# Designing a minibinder against a bacterial deaminase-reductase domain protein

The target is a bacterial bifunctional deaminase-reductase domain protein, possibly just one domain of it.

Target sequence: MRKITLYMQSSVDGIVSDPDRWANISDEILEDALQMYDNIGTVVFGGRSYPSMAQYWTGAEQTSTSELERAFAKKINEIDKIVISRSPVKTAWKNSRCIQVADEDALFAAVQKLRSSKGGPISVEAGVKLWQLFLQNRLYDELWMLVHPAIAGNGQRLFDVEDGARLQFLASRSYENGVMGLRYALDRTGFI

Starting minibinder, 63 residues: SERAREIKRRMLEALRRLGGDVLTYQQPKALRSLRDDGDDPNAAAVLAALEAMADSDDEEDDS

Structure prediction before any mutation:
Amino acid sequence: MRKITLYMQSSVDGIVSDPDRWANISDEILEDALQMYDNIGTVVFGGRSYPSMAQYWTGAEQTSTSELERAFAKKINEIDKIVISRSPVKTAWKNSRCIQVADEDALFAAVQKLRSSKGGPISVEAGVKLWQLFLQNRLYDELWMLVHPAIAGNGQRLFDVEDGARLQFLASRSYENGVMGLRYALDRTGFI
Amino acid sequence: SERAREIKRRMLEALRRLGGDVLTYQQPKALRSLRDDGDDPNAAAVLAALEAMADSDDEEDDS
Repeated sequence: MRKITLYMQSSVDGIVSDPDRWANISDEILEDALQMYDNIGTVVFGGRSYPSMAQYWTGAEQTSTSELERAFAKKINEIDKIVISRSPVKTAWKNSRCIQVADEDALFAAVQKLRSSKGGPISVEAGVKLWQLFLQNRLYDELWMLVHPAIAGNGQRLFDVEDGARLQFLASRSYENGVMGLRYALDRTGFI
Repeated sequence: SERAREIKRRMLEALRRLGGDVLTYQQPKALRSLRDDGDDPNAAAVLAALEAMADSDDEEDDS
């Protein structure tokens, strides 16, 4: 079965909104992402972000002055992509397809079919709402979280769910700008 | 410059409108332009992408 990783960045206190208040930029993080993309088979987007991501990265491959950004653009433009949305989404971005889901039961069924399909690991790189639906429905094997060295105080919370989950520590990495990368596996045997 | 300051103001407004839907791969250019006062030649393209995304949310209603 294909491994699903949920990817997100947040402040120390779990805020995902207004990243200008808490997020640190680092070329080291982008270099890491470039290397991780060599081991990802499919990226999942939400319908709200997919069109702007398509426009940004297609343009960046041609016009970015950063060699590192152009290298990443080349990878994300070529990788297999799925957009999951309640509404139809035009999939003009290379190697994309849309899976339309009306509710959480349809989401669960579509993701289980994807897990059983041919392909490499799956990275969910969606906005917070779709990310939380994957989390709530236990539609993941791993979390990859970048925690930035700031307390935002208020804003939209990443973890706003009723049910808890136990996680098993897999790995961590510190970055030169004080960001911590944290990788956990979902512990399906220890849930309460 | 006046143009650069206006782009930064609009960029900040777009970030506020988008909340947690601003994705990791669009953030670095916006944040460099907002914080370092450096000359980012791609700032206008970054702004356009953010505003397009923010404006699309005004049309969606699944309440």

The site spans target helices, strands and loops, mixing nonpolar residues (Ile25, Met53, Tyr56) with charged ones (Asp20, Asp27, Arg48). All structures and outcomes here are predictions, with no measured affinities behind them. Each trial makes one or two mutations in the running best, initially the starting binder.

## Trial 1: leucine in place of Ala52, tyrosine in place of Asp62

With Leu52 and Tyr62, the modelled interface improves, and both enter the running best. The old residues made little contact. Leu52 now meets target Pro51 and Gln55, while Tyr62 nestles among target Ile84, Val101, Leu130 and Leu133 and forms backbone hydrogen bonds with Gly47 and Arg48. Added nonpolar burial probably helps, though neither mutation can be credited alone.

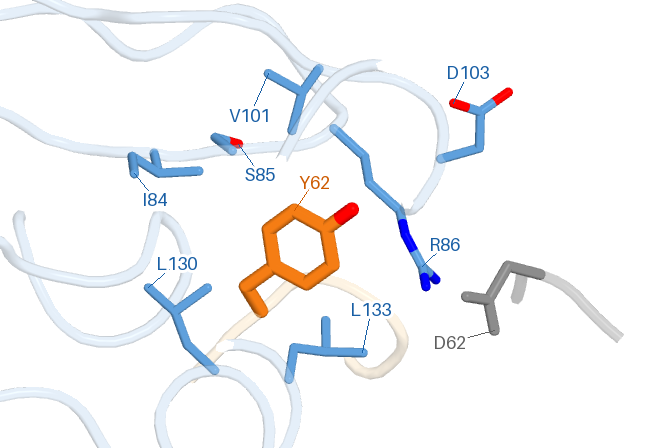
Tyrosine (orange) in place of Asp62 (gray, old binder overlaid on the new pose), with target Ile84, Val101 and Leu130 in blue. These views use one predicted model apiece and draw its polar contacts as dashes; a bond that most other predictions lack is treated as absent in the text.

## Trial 2: alanine in place of both Leu23 and Ser56

The two alanines make the modelled interface deteriorate sharply. Leu23 lay against target Phe45, Met53 and Ala126, whereas Ser56 only grazed target Arg48. Lost leucine packing is a possible cause, but the variant cannot be placed reliably.

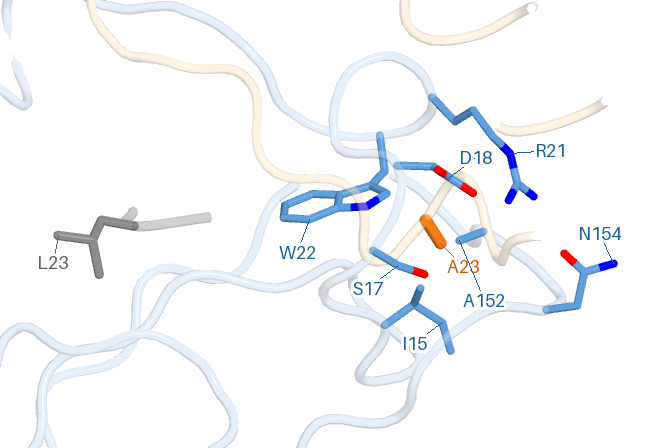
Alanine in place of Leu23, overlaid on the earlier pose, with target Ser17, Asp18 and Trp22.

## Trial 3: phenylalanine in place of Gln26, tyrosine in place of Lys29

The modelled interface improves with Phe26 and Tyr29, and both are kept. Position 26 trades a hydrogen bond to target Ser52 for packing against Tyr56, retaining Met53. Position 29 gives up its salt bridge to target Glu69 and contact with Tyr56, but reaches Leu30 and stays against Trp57. Rings seem to suit this aromatic patch, although their separate contributions are unknown.

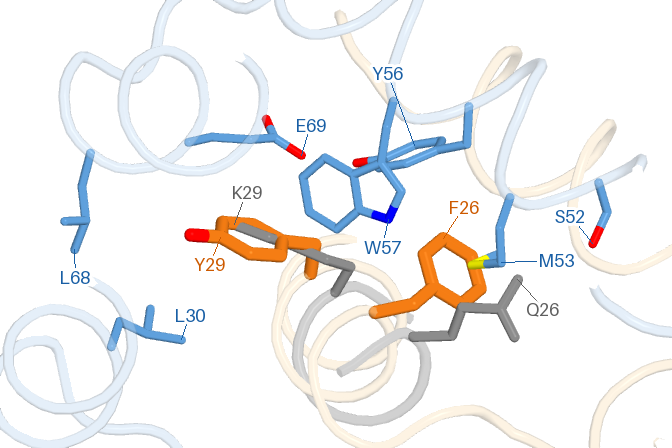
Phenylalanine in place of Gln26 and tyrosine in place of Lys29, with target Leu30, Met53, Tyr56 and Trp57.

## Trial 4: leucine in place of Val46

With Leu46, the modelled interface deteriorates, so valine stays. Either side chain touches target Tyr56. Elsewhere, binder Pro28 loses target Leu30 while other contacts form, leaving no clear explanation.

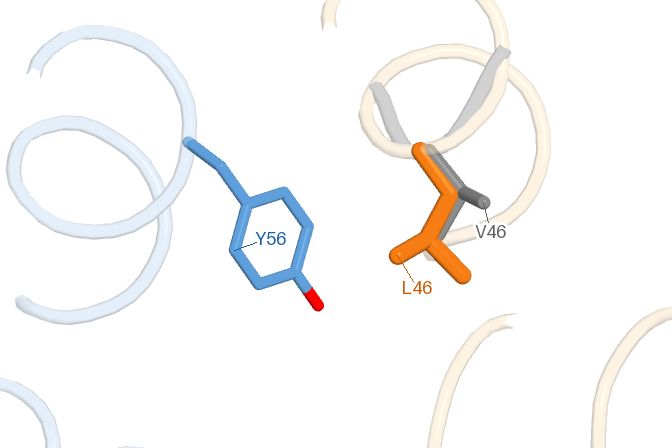
Leucine in place of Val46, with target Tyr56.

## Trial 5: phenylalanine in place of Leu23

Phe23 leaves the modelled interface about level and is not adopted. Leucine contacted target Phe45, Ser49, Met53 and Ala126; the ring instead meets the target strand at Tyr7, Met8 and Gln9. One set of contacts apparently substitutes for another.

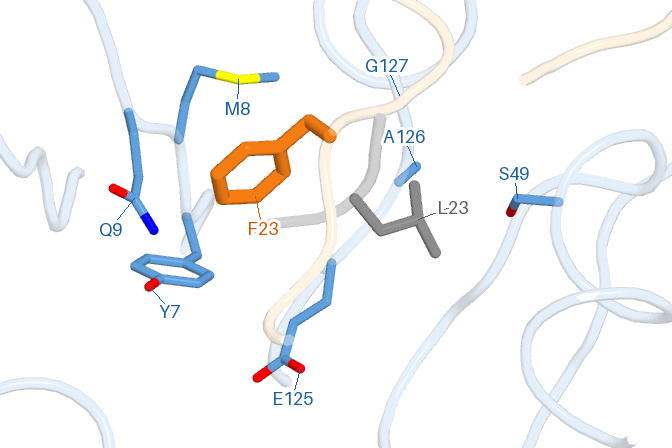
Phenylalanine in place of Leu23, with target Tyr7, Met8 and Gln9.

## Trial 6: phenylalanine in place of Pro28

Phe28 improves the modelled interface and joins the running best. Proline touched only target Leu30, whereas phenylalanine also reaches Ile25, Ile29 and Leu146. The larger side chain probably fills this hydrophobic patch more completely. Binder Gln27 also gains a hydrogen bond to target Gln9.

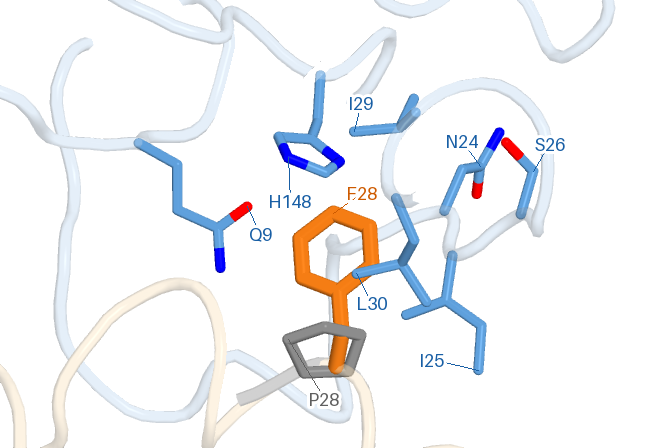
Phenylalanine in place of Pro28, with target Ile25, Ile29 and Leu30.

## Trial 7: arginine in place of Leu15

Given Arg15, the modelled interface deteriorates severely. Leucine had no stable target contact. Arginine forms a salt bridge with target Asp20, but binder Arg16 loses its bridges to target Asp18 and Asp20. The arginines may compete, or leucine may be needed to support the binder's fold.

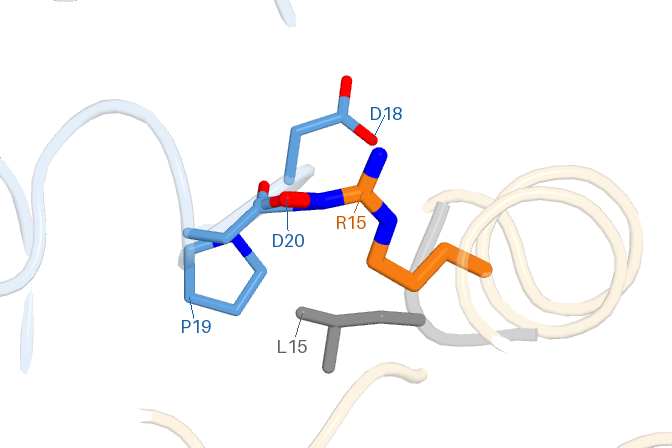
Arginine in place of Leu15, with target Asp18 and Asp20.

## Trial 8: glutamate in place of Ala54, aspartate in place of Glu59

The modelled interface holds steady with Glu54 and Asp59, and neither is kept. Position 54 still only brushes target Arg48. Position 59 retains its charge and its backbone hydrogen bond to target Lys129, consistent with a neutral exchange.

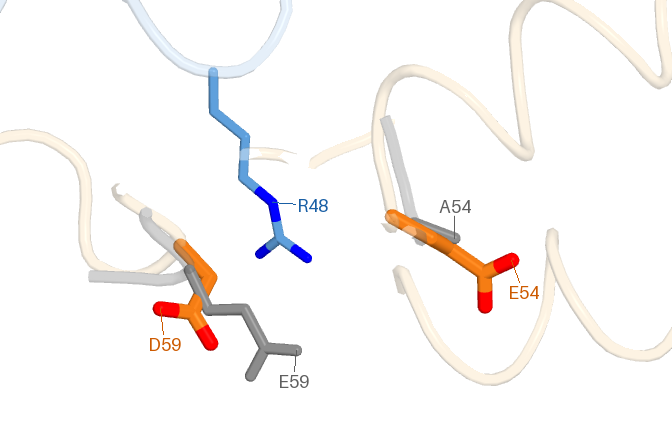
Glutamate in place of Ala54 and aspartate in place of Glu59, with target Arg48.

## Trial 9: tyrosine in place of Leu12, proline in place of Asn42

Together, Tyr12 and Pro42 cause the modelled interface to deteriorate. Tyrosine contacts target Asp20 more fully than leucine did, but proline forfeits asparagine's hydrogen bond to target Glu69. Binder Leu23 also leaves target Phe45, Met53 and Ala126. These losses may outweigh the gain.

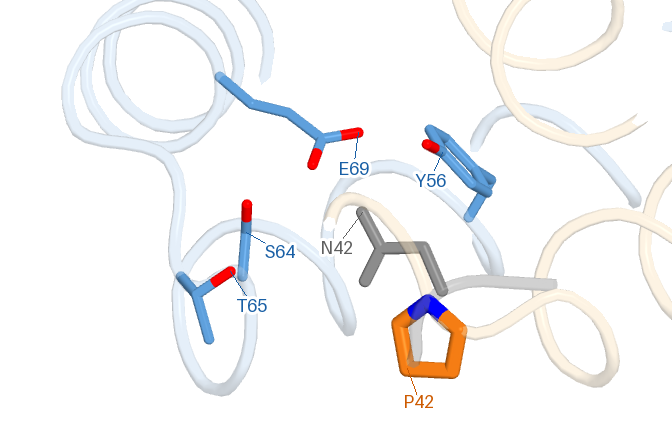
Proline in place of Asn42, with target Tyr56 and Glu69.

## Trial 10: tyrosine in place of both Leu31 and Asp61

With these two tyrosines, the modelled interface deteriorates greatly. Leu31 rested on target Pro19, Asp20 and Ile25; its replacement scarcely reaches Asp20. Tyr61 finds new packing but lacks aspartate's hydrogen bonds to target Ser85 and Arg86. The binder shifts, suggesting that at least one ring fits poorly.

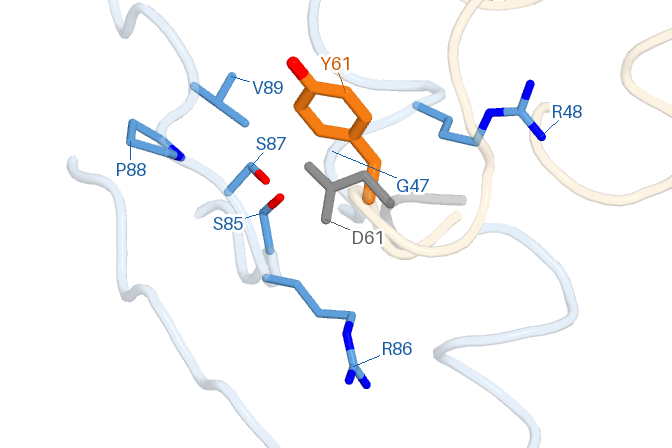
Tyrosine in place of Asp61, with target Gly47, Arg48, Ser87 and Val89.

## Trial 11: glutamate in place of Gln27

Glu27 makes little difference to the modelled interface, so glutamine remains. Both hydrogen-bond to target Gln9 and touch Pro19, suggesting that shape and polarity matter more here than charge.

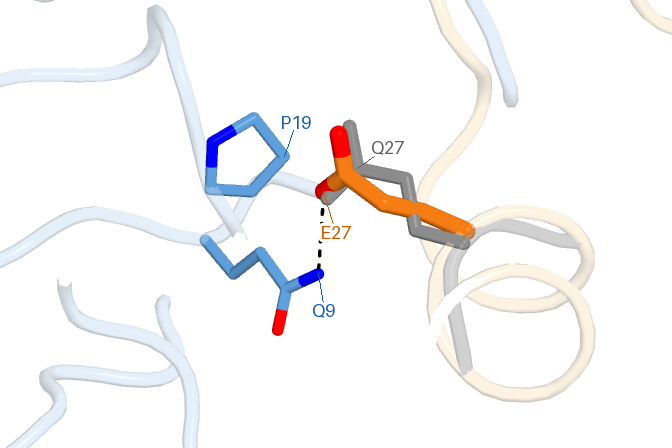
Glutamate in place of Gln27, with target Gln9 and Pro19.

## Trial 12: aspartate in place of Gly20, leucine in place of Tyr29

The modelled interface deteriorates steeply when the binder carries Asp20 and Leu29. Glycine's backbone hydrogen bonds to target Val128 and Gln156 disappear, perhaps because aspartate cannot easily adopt the same loop shape. Position 29 keeps target Trp57 and gains Tyr56 but loses Leu30 and Glu69. Binder Arg16 also loses its salt bridges. Either mutation could be responsible.

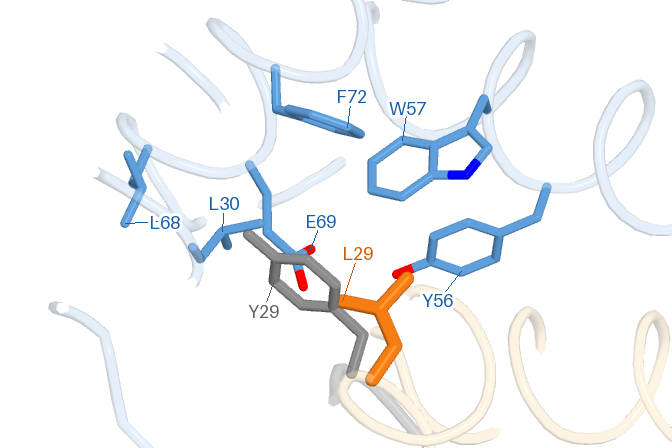
Leucine in place of Tyr29, with target Leu30, Tyr56, Trp57 and Glu69.

## Trial 13: leucine in place of Gln27, lysine in place of Phe28

Leu27 and Lys28 bring a large deterioration in the modelled interface, and no dependable binding arrangement emerges. Leucine cannot reproduce glutamine's hydrogen bond to target Gln9, and lysine would bring charge to the hydrophobic target patch around Ile29 and Leu146. Both are plausible costs.

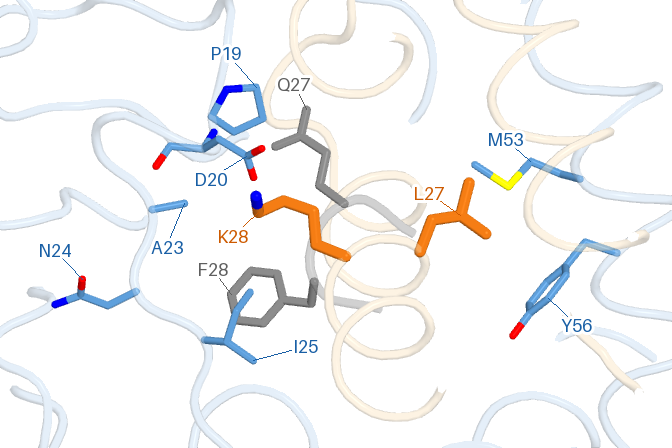
Leucine in place of Gln27 and lysine in place of Phe28, with target Pro19, Asp20 and Ile25.

## Trial 14: lysine in place of Glu59, serine in place of Asp61

With Lys59 and Ser61, the modelled interface is essentially unchanged, and neither is retained. Position 59 lets go of target Arg48 and Lys129. Position 61 keeps target Gly47 but loses its hydrogen bonds to Ser85 and Arg86. These tail contacts may be dispensable, or offset by gains elsewhere.

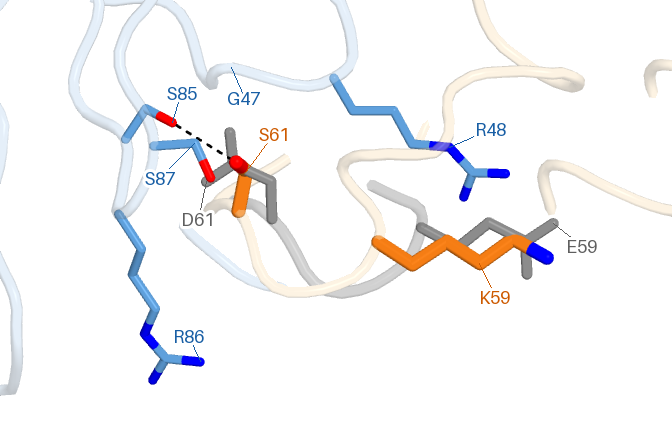
Lysine in place of Glu59 and serine in place of Asp61, with target Gly47, Arg48 and Ser85.

## Trial 15: threonine in place of Leu23

The modelled interface fares about the same with Thr23, so leucine stays. Threonine keeps target Met53 and Ala126 while losing Phe45, Ser49 and Glu125. Leucine's full reach appears unnecessary.

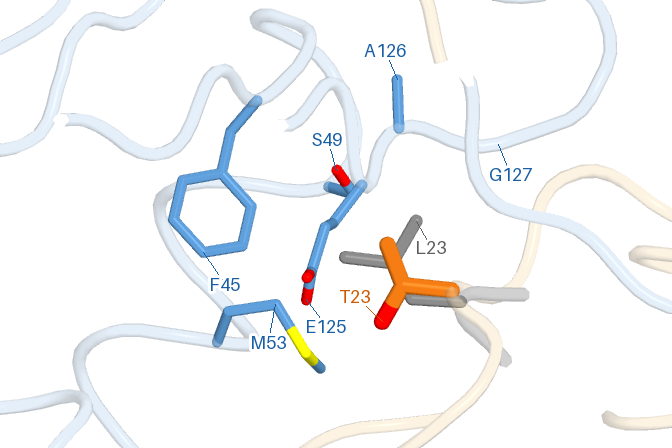
Threonine in place of Leu23, with target Phe45, Met53 and Ala126.

## Trial 16: alanine in place of Leu15

With Ala15, the modelled interface deteriorates sharply. Neither side chain consistently touches the target, yet binder Gln27 loses its hydrogen bond to target Gln9, and binder Phe28 loses target Ile29. Since arginine also fares badly here, leucine may brace the binder internally.

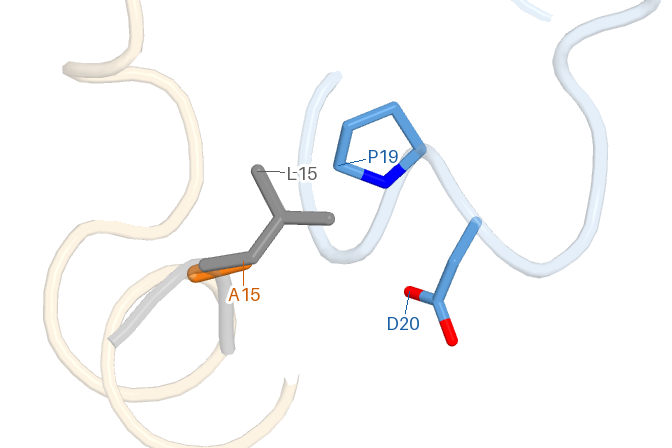
Alanine in place of Leu15, with target Pro19 and Asp20.

## What this target wants from a binder

The overall best design comes from trial 6 and carries Phe26, Phe28, Tyr29, Leu52 and Tyr62. Its interface is confidently predicted and far better in the model than the starting one.

Final sequence: SERAREIKRRMLEALRRLGGDVLTYFQFYALRSLRDDGDDPNAAAVLAALELMADSDDEEDYS

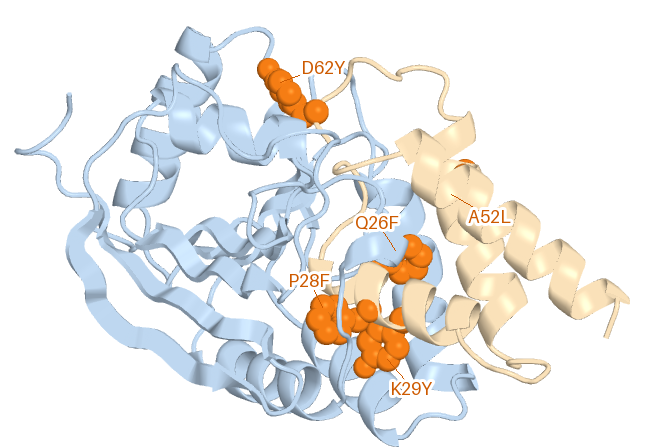
The final complex, with the target pale blue, the binder pale orange and the mutated side chains as orange spheres.

The predictions favor aromatic side chains at binder positions 26, 28 and 29, facing the target's nonpolar patches, with Phe28 the only gain shown in isolation. As a pair, binder Leu52 and Tyr62 add packing farther along the chain. Around these, the favored binder keeps Arg16 for salt bridges, Gly20 for backbone hydrogen bonds, a hydrogen-bonding side chain at 27, and Leu31 and Asn42.

Binder position 23 accepts leucine, phenylalanine or threonine, and positions 59 and 61 need not be acidic. The predictions argue against replacing binder Leu15 or enlarging Val46 to leucine. Paired mutations also caution, less directly, against charge at 28, aspartate at 20, alanine at 23, proline at 42 and bulky rings at 31 and 61.